# Fitting a helical minibinder to a Bordetella phage tail protein

The surface this binder covers is a patchwork of short strands, loops and part of a helix, where aromatic rings and prolines lie beside exposed backbone. It belongs to a phage tail protein from Bordetella genomosp. 1, and the sequence shown may be a single domain. The binder has 76 residues and meets it mainly through its second and third helices.

Target: MNTTVFFSATTGGFYPGAPYGKVGDEVEISAEQHATLIAGQASGRLIVLDERGFPVLGDPPPLSLAQQEQLRIVAVQQVLDTAARNQRYASLADAISYADESSVPRYQAEGLAFRAWRSRVWAHCHDVFDRVNAGTITMPSVATLISSLPALQLPQA

Starting binder: SIEEMRELLKKLEEFLENIDSMSDEEFKKIIPEVIPAMHKFYRYFQTEPGFQPEERKLFSKMQEILFEIQLKIEKR

Predicted complex (target, then binder):
């Protein structure tokens, strides 16, 4: 069945002949264009307007610097927590919680080491992000940033 | 969030499943809730590209279901 479809770039809505939510910028497209646009969007492309104002598929814009920074923050936090779990703590925060408690000296010493390491890691990351935002370096890959982190220095057993 | 999208998708699927028994009044009560949510998700994807493939698939499915619902209402 060939149904006329209307598309609004403002709402992203696809509408049949009498749409609810119509805002007045709708353009007519074919049912085939409708299916193509939906499939392309589902696969990661954006719906954009061509020179005539008709919807077509475009590549998504690259991540913003803020988005790239957030991905690195998440990845670095996972490294910190994994290191703590390798020492049988539930998380980085758990490991650090032992720093101010002395009943088991090894736990306190490890807590202090994790606490210092956390500070050095984030100081390093924030310096990198500040330099990227200032334009003096390009954003390193996640792998490059992680390989550049200060090393954890645990006390001897 | 993806959980909000899954909840809305479930509502849309139930809506479509029951469309033949649904009155125009029931339809008019639901659509004002659905349309703003769909607009919110669309604008999110247009401004935050490169996010989760799963979210994009869910949104596209919701667009298809909503279009089918509107088409069925138009035809009755």

Nothing here comes from a binding experiment; every structure and outcome is computed. Each variant makes its changes on the incumbent, the best design so far, and is compared with it.

## 1. L71A and E74S

On the binder's third helix, Leu71 rests on target Pro16, and Glu74 hydrogen-bonds to the backbone of target Gly17. How would the binder fare with L71A and E74S?

Result: Likely far worse, by prediction, so the starting design stays. No reliable pose emerges. Shortening both side chains may leave this end of the helix without a hold on the target loop.

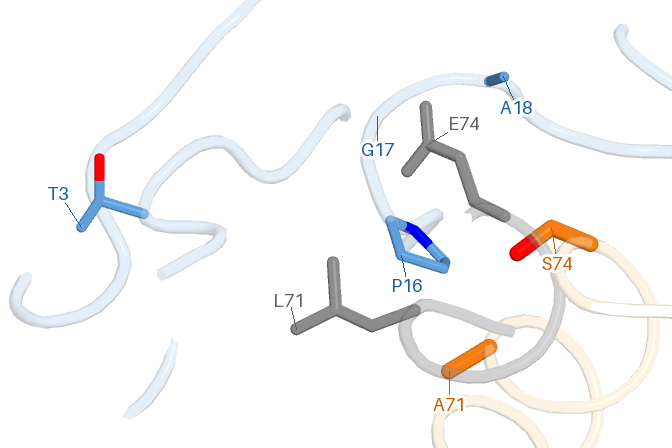
L71A and E74S near target Pro16 and Gly17, with old side chains gray, new ones orange and target residues blue. These views use one predicted model apiece and draw its polar contacts as dashes; the text follows the consensus of the predictions, so the two can differ.

## 2. Q46Y and E74M

Binder Gln46, on the second helix, grazes target Leu46 and Ile47, while Glu74 has its bond to target Gly17. Would Q46Y with E74M hurt the binder's grip?

Result: Yes, binding is predicted to weaken, and both changes are dropped. The model cannot place this variant with confidence, so there are no contacts to explain the loss.

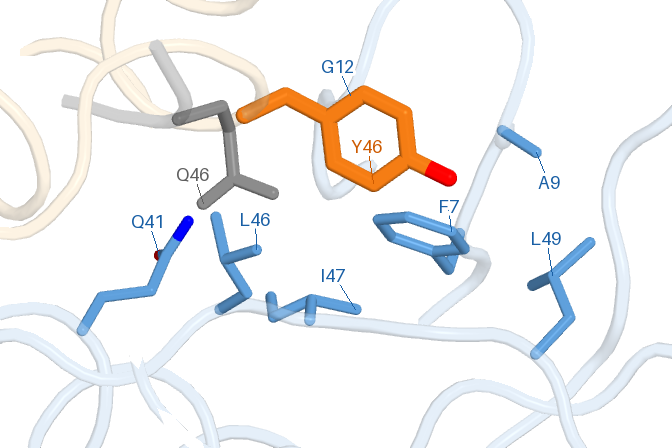
Q46Y beside target Leu46 and Ile47.

## 3. I35E, P53L and L66H

Binder Ile35, on the second helix, brushes target Gly21. On the third, Pro53 skims target Ala42, and Leu66 has no lasting contact. What do I35E, P53L and L66H do to binding?

Result: Predicted binding improves, and this variant becomes the incumbent. Glu35 lies against target Thr11 and Tyr15 and hydrogen-bonds to the tyrosine. His66 also meets Tyr15, and Leu53 reaches target Ser43. Tyrosine offers both a ring and a hydroxyl, which plausibly suits its new partners, but no single change can take the credit.

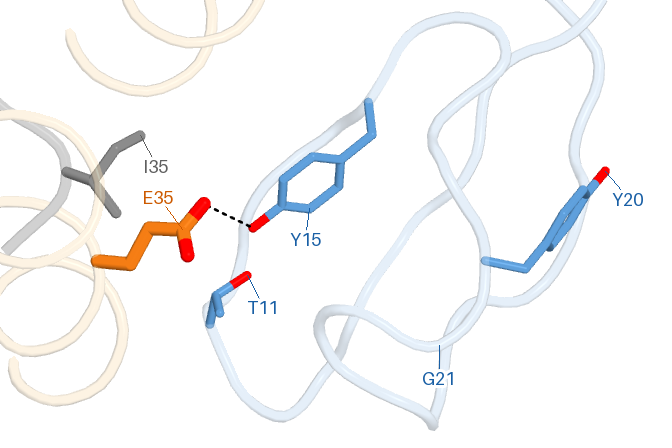
I35E with target Thr11, Tyr15, Tyr20 and Gly21.

## 4. Q63F and Q70V

Midway along the third helix, binder Gln63 hydrogen-bonds to the target's Gly12 backbone and Gln41, and touches its Phe14 and Ile38. Binder Gln70 lies on target Tyr15 and Pro16. Do Q63F and Q70V make binding tighter, looser or the same?

Result: Much looser, as modelled, and the incumbent stands. Phe63 contacts target Gly12 and Gly13, while Val70 contacts Pro16 and Tyr20. A phenyl ring cannot replace glutamine's hydrogen bonds, a likely part of the cost.

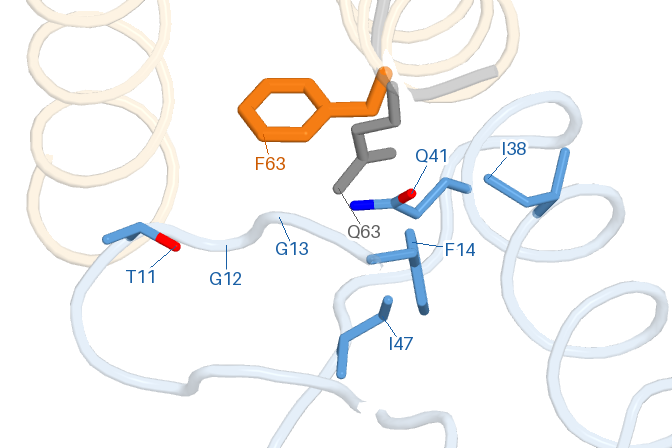
Q63F among target Gly12, Gly13, Phe14, Ile38 and Gln41.

## 5. E35S and E64H

Binder Glu35 engages target Thr11 and Tyr15, and Glu64, on the third helix, leans on target Ile38. How would a binder carrying E35S and E64H compare?

Result: It is expected to fare far worse and is set aside. Neither new residue keeps a steady contact. Serine is probably too short to reach Tyr15, though the loss at Ile38 may matter too.

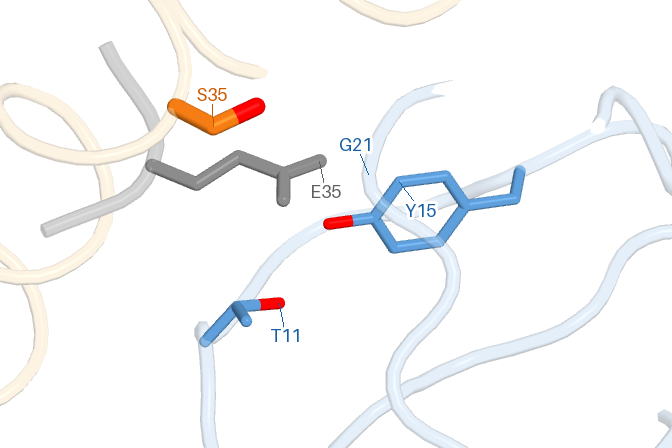
E35S near target Thr11 and Tyr15.

## 6. F59K and F67S

On the third helix, binder Phe59 covers target Gln41, and Phe67 nestles among target Val5, Phe14, Tyr15, Pro16 and His34. Would F59K with F67S weaken the grip?

Result: Yes, severely, in the prediction, so neither is kept. No trustworthy pose is found. Small, polar serine would leave a largely hydrophobic pocket unfilled, a plausible cause that cannot be separated from F59K.

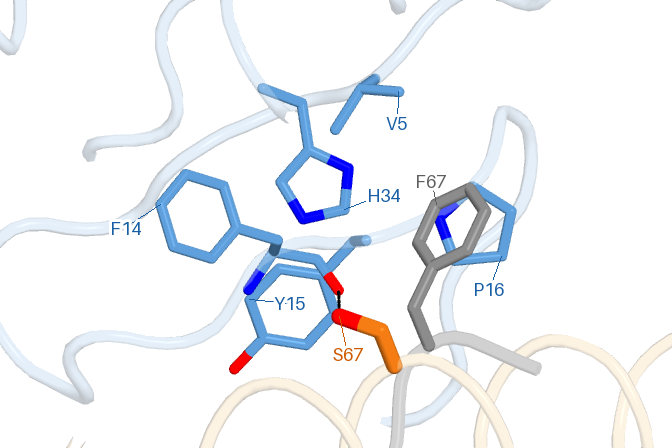
F67S with target Val5, Phe14, Tyr15, Pro16 and His34.

## 7. F15M and R56K

Binder Phe15, on the first helix, makes no regular contact with the target. Arg56, on the third, rests on target Gly44. What is the effect of F15M and R56K?

Result: Computed binding is about unchanged, and the incumbent stays. Met15 remains out of contact. Lys56 touches target Gln41 and Gly44 and hydrogen-bonds to the Gly44 backbone, but binder Phe59 leaves Gln41, perhaps cancelling the gain.

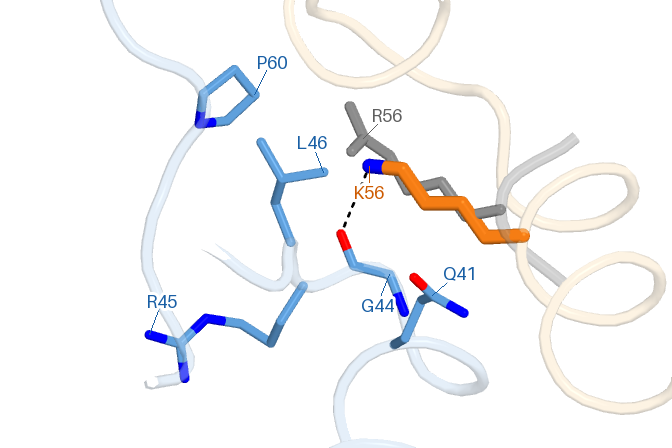
R56K beside target Gln41 and Gly44.

## 8. E35L, M38F and E74S

Binder Glu35 bonds to target Tyr15. Met38, a turn along, grazes target Thr11, Gly12 and Gly13, and Glu74 now only brushes target Pro16 and Gly17. Is binding tighter, looser or the same with E35L, M38F and E74S?

Result: Looser, by prediction, and the variant is dropped. Phe38 settles on the glycines and Ser74 skims Pro16, but Leu35 loses touch with the target. Binder His39 also loses its hydrogen bonds to target Thr10 and Thr11. The added packing apparently does not repay the lost polar contacts.

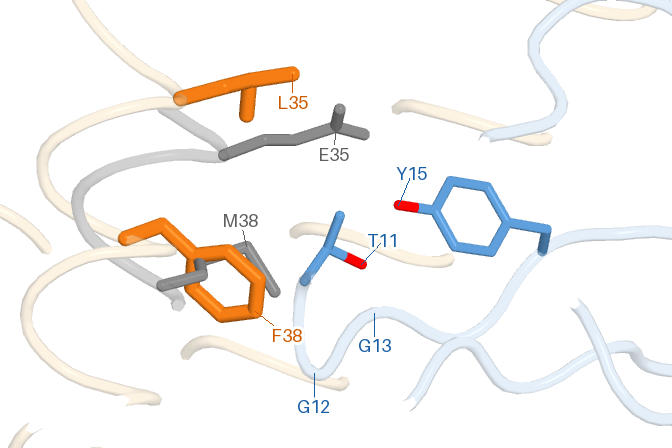
M38F and E35L near target Thr11, Gly12, Gly13 and Tyr15.

## 9. E35L and F67W

Binder Glu35 touches target Thr11 and Tyr15, and Phe67 fills the pocket by target Phe14 and Pro16. How would the binder do with E35L and F67W?

Result: Likely worse, the model says, so the incumbent holds. Trp67 keeps the same neighbours as phenylalanine, while Leu35 merely grazes target Gly21. Leucine's inability to bond to Tyr15 is a reasonable suspect, although the bulkier ring is not cleared.

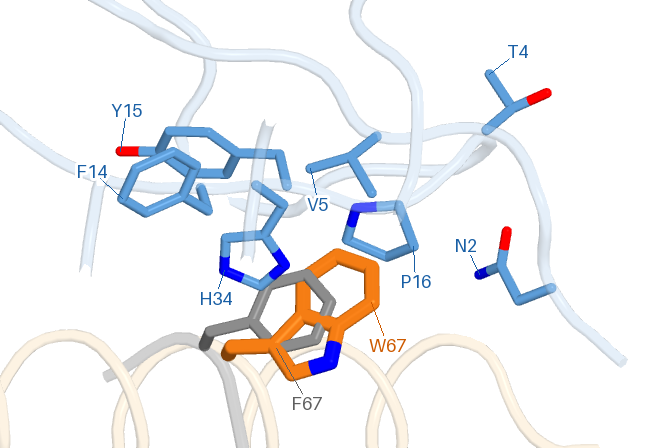
F67W among target Val5, Phe14, Tyr15, Pro16 and His34.

## 10. R56K and E74M

Binder Arg56 sits on target Gly44, and Glu74 makes only glancing contact with target Pro16 and Gly17. Would R56K with E74M hurt the grip?

Result: No, it is predicted to improve, making this the new incumbent. Lys56 again bonds to the Gly44 backbone, Met74 spreads over target Pro16 and Tyr20, and binder Gln70 gains a bond to the backbone of target Phe14.

Flexible, nonpolar methionine suits those rings, and the neutral result of variant 7 hints that it helps. Still, E74M is never tested alone, and it fares worse alongside Q46Y in variant 2.

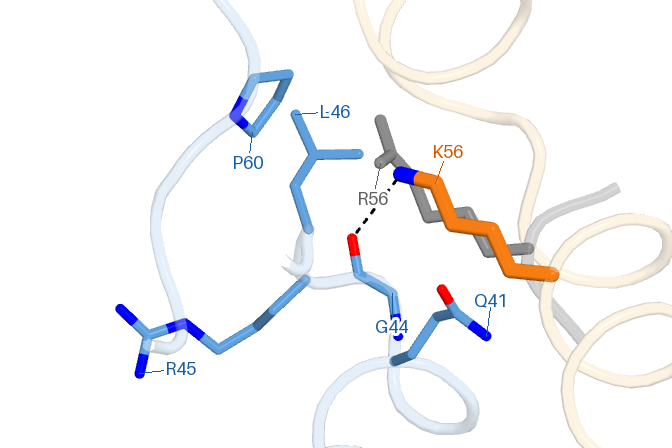
R56K with target Gln41, Gly44 and Arg45.

## 11. E35Q, F45R and L71I

Binder Glu35 bonds to target Tyr15, Phe45 on the second helix brushes target Leu46, and Leu71 rests on target Pro16. What follows from E35Q, F45R and L71I?

Result: Predicted binding is badly impaired, and all are discarded. Without a dependable pose, the cause is open: the changes remove a negative charge, add a positive one near a leucine and put a beta-branched residue in a helix.

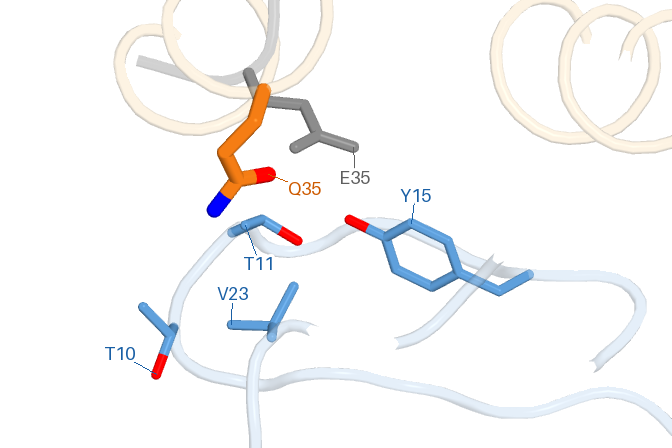
E35Q near target Thr11 and Tyr15, with the variant laid onto the earlier design's pose.

## 12. Y42W and F67I

Binder Tyr42, on the second helix, contacts target Phe7, Ala9 and Gly12 and hydrogen-bonds to the backbone of target Ile47. Phe67 occupies its pocket by target Phe14. Tighter, looser or the same with Y42W and F67I?

Result: About the same, as computed, so the incumbent remains. Trp42 adds target Thr11 and bonds to the Ala9 backbone instead. Ile67 keeps the pocket except for His34, and binder Glu35 lets go of target Tyr15. Both positions seem to accept other sizeable hydrophobic residues, though gains and losses may be cancelling.

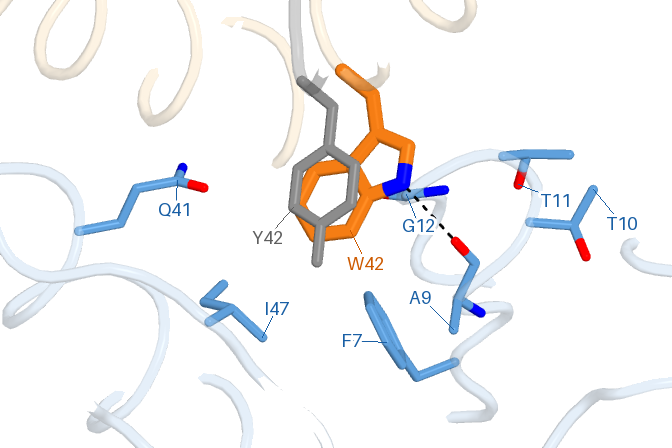
Y42W among target Phe7, Ala9, Thr11, Gly12 and Ile47.

## 13. Q46F and F51N

Binder Gln46 now hydrogen-bonds to the backbone of target Ile47. Phe51, in the loop after the second helix, has no stable target contact. How would the binder fare with Q46F and F51N?

Result: Likely better, by prediction, and it takes over as incumbent. Phe46 lies across target Leu46, Val48, Pro60 and Pro61, and binder Phe45 settles onto target Leu46. Asn51 stays out of contact.

Covering this nonpolar patch probably helps, though F51N could act indirectly. Tyrosine here accompanies a loss in variant 2, so the hydroxyl or the surrounding sequence may matter.

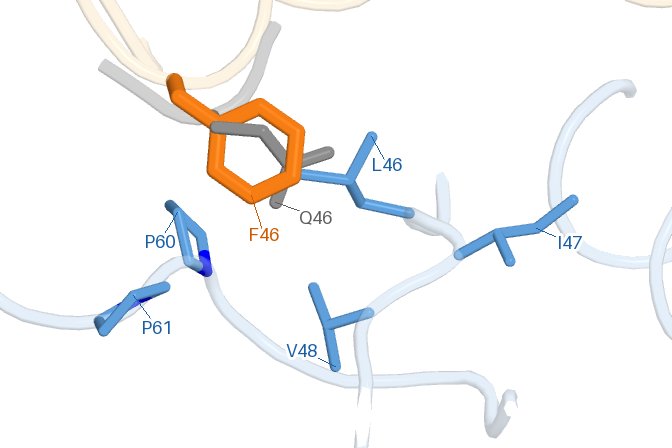
Q46F with target Leu46, Val48, Pro60 and Pro61, the old binder laid onto the new pose.

## 14. H39A and Y42N

On the second helix, binder His39 touches target Thr10 and bonds to its backbone. Tyr42 covers target Ala9, Thr11 and Gly12 and bonds to the Ile47 backbone. Would H39A with Y42N cost the binder its grip?

Result: Yes, a large weakening is predicted, and the variant is dropped. Ala39 hardly reaches target Thr11, Asn42 contacts Gly12 and Gly13, and binder Glu35 loses target Tyr15. The smaller side chains seem unable to hold this loop as before.

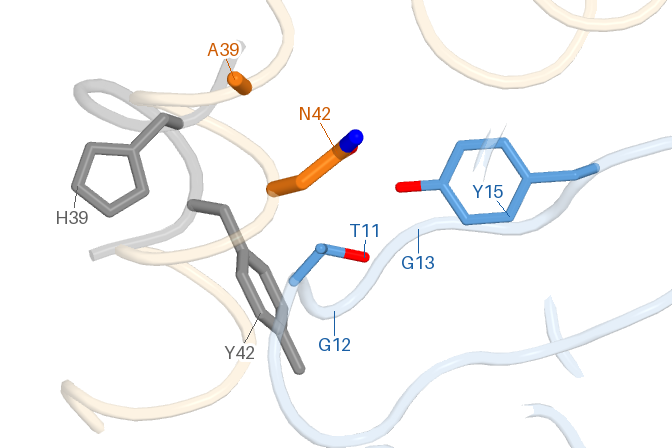
Y42N and H39A near target Thr11, Gly12 and Gly13, the old binder laid onto the new pose.

## 15. E35T and F46M

Binder Glu35 bonds to target Tyr15, and Phe46 covers target Leu46, Val48, Pro60 and Pro61. What do E35T and F46M do to binding?

Result: Modelled binding falls sharply, and the incumbent stays. The variant has no convincing pose. Threonine may lack glutamate's reach, and methionine lacks phenylalanine's flat face; either could contribute.

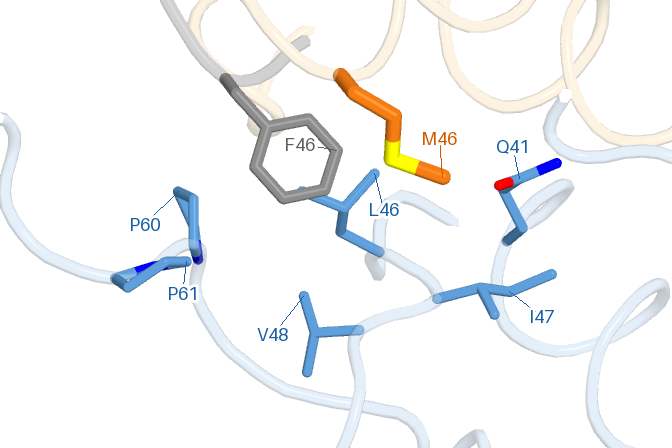
F46M near target Leu46, Val48, Pro60 and Pro61, with the variant laid onto the earlier design's pose.

## 16. Y42N and M62I

Binder Tyr42 spans target Ala9, Thr11, Gly12 and Ile47, while Met62, on the third helix, has no steady target contact. Are Y42N and M62I tighter, looser or the same?

Result: Far looser, in the prediction, and neither is kept. The pose shifts, Asn42 again meets target Gly12 and Gly13, and Ile62 stays out of contact. Binder Glu35 and His39 lose their bonds to target Tyr15 and Thr10. Together with variant 14, this suggests that a large ring at position 42 helps seat the helix.

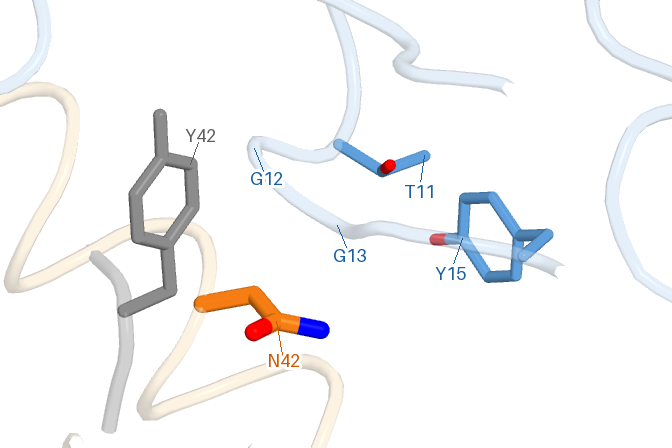
Y42N near target Thr11, Gly12 and Gly13, the old binder laid onto the new pose.

## What this target wants

The best design overall is variant 13, which carries I35E, Q46F, F51N, P53L, R56K, L66H and E74M. It is predicted to bind far better than the start, with a confidently modelled interface.

Final binder: SIEEMRELLKKLEEFLENIDSMSDEEFKKIIPEVEPAMHKFYRYFFTEPGNQLEEKKLFSKMQEIHFEIQLKIMKR

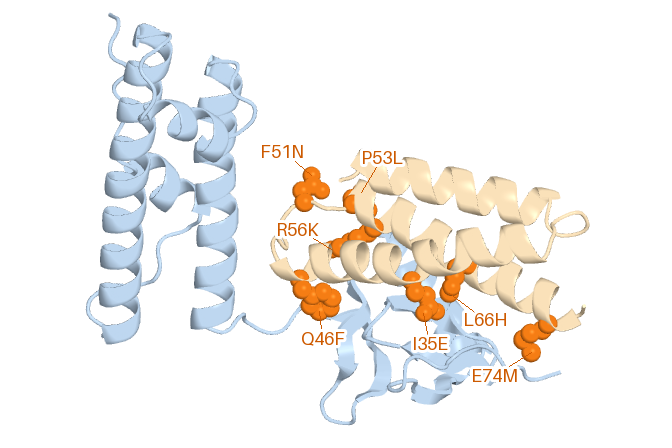
The final complex, with the target pale blue, the binder pale orange and side chains that differ from the start as orange spheres.

Because the changes come in groups, advice on any one position is an inference. On the binder's second helix, the predictions favor glutamate at 35 facing target Tyr15, histidine at 39 against target Thr10, tyrosine or tryptophan at 42 over the loop around target Gly12, and phenylalanine at 46 on the patch from target Leu46 to Pro61.

On the third helix, they favor a hydrogen-bonding glutamine at 63 between target Gly12 and Gln41, a sizeable hydrophobic residue at 67 beside target Phe14, and leucine at 71 and methionine at 74 over target Pro16. Leu53, Lys56, Ser60, His66 and Gln70 of the binder add supporting contacts.

The predictions argue against shrinking binder positions 42 or 67 to small polar residues, replacing Glu35, or trading the hydrogen bonds of Gln63 for bulk.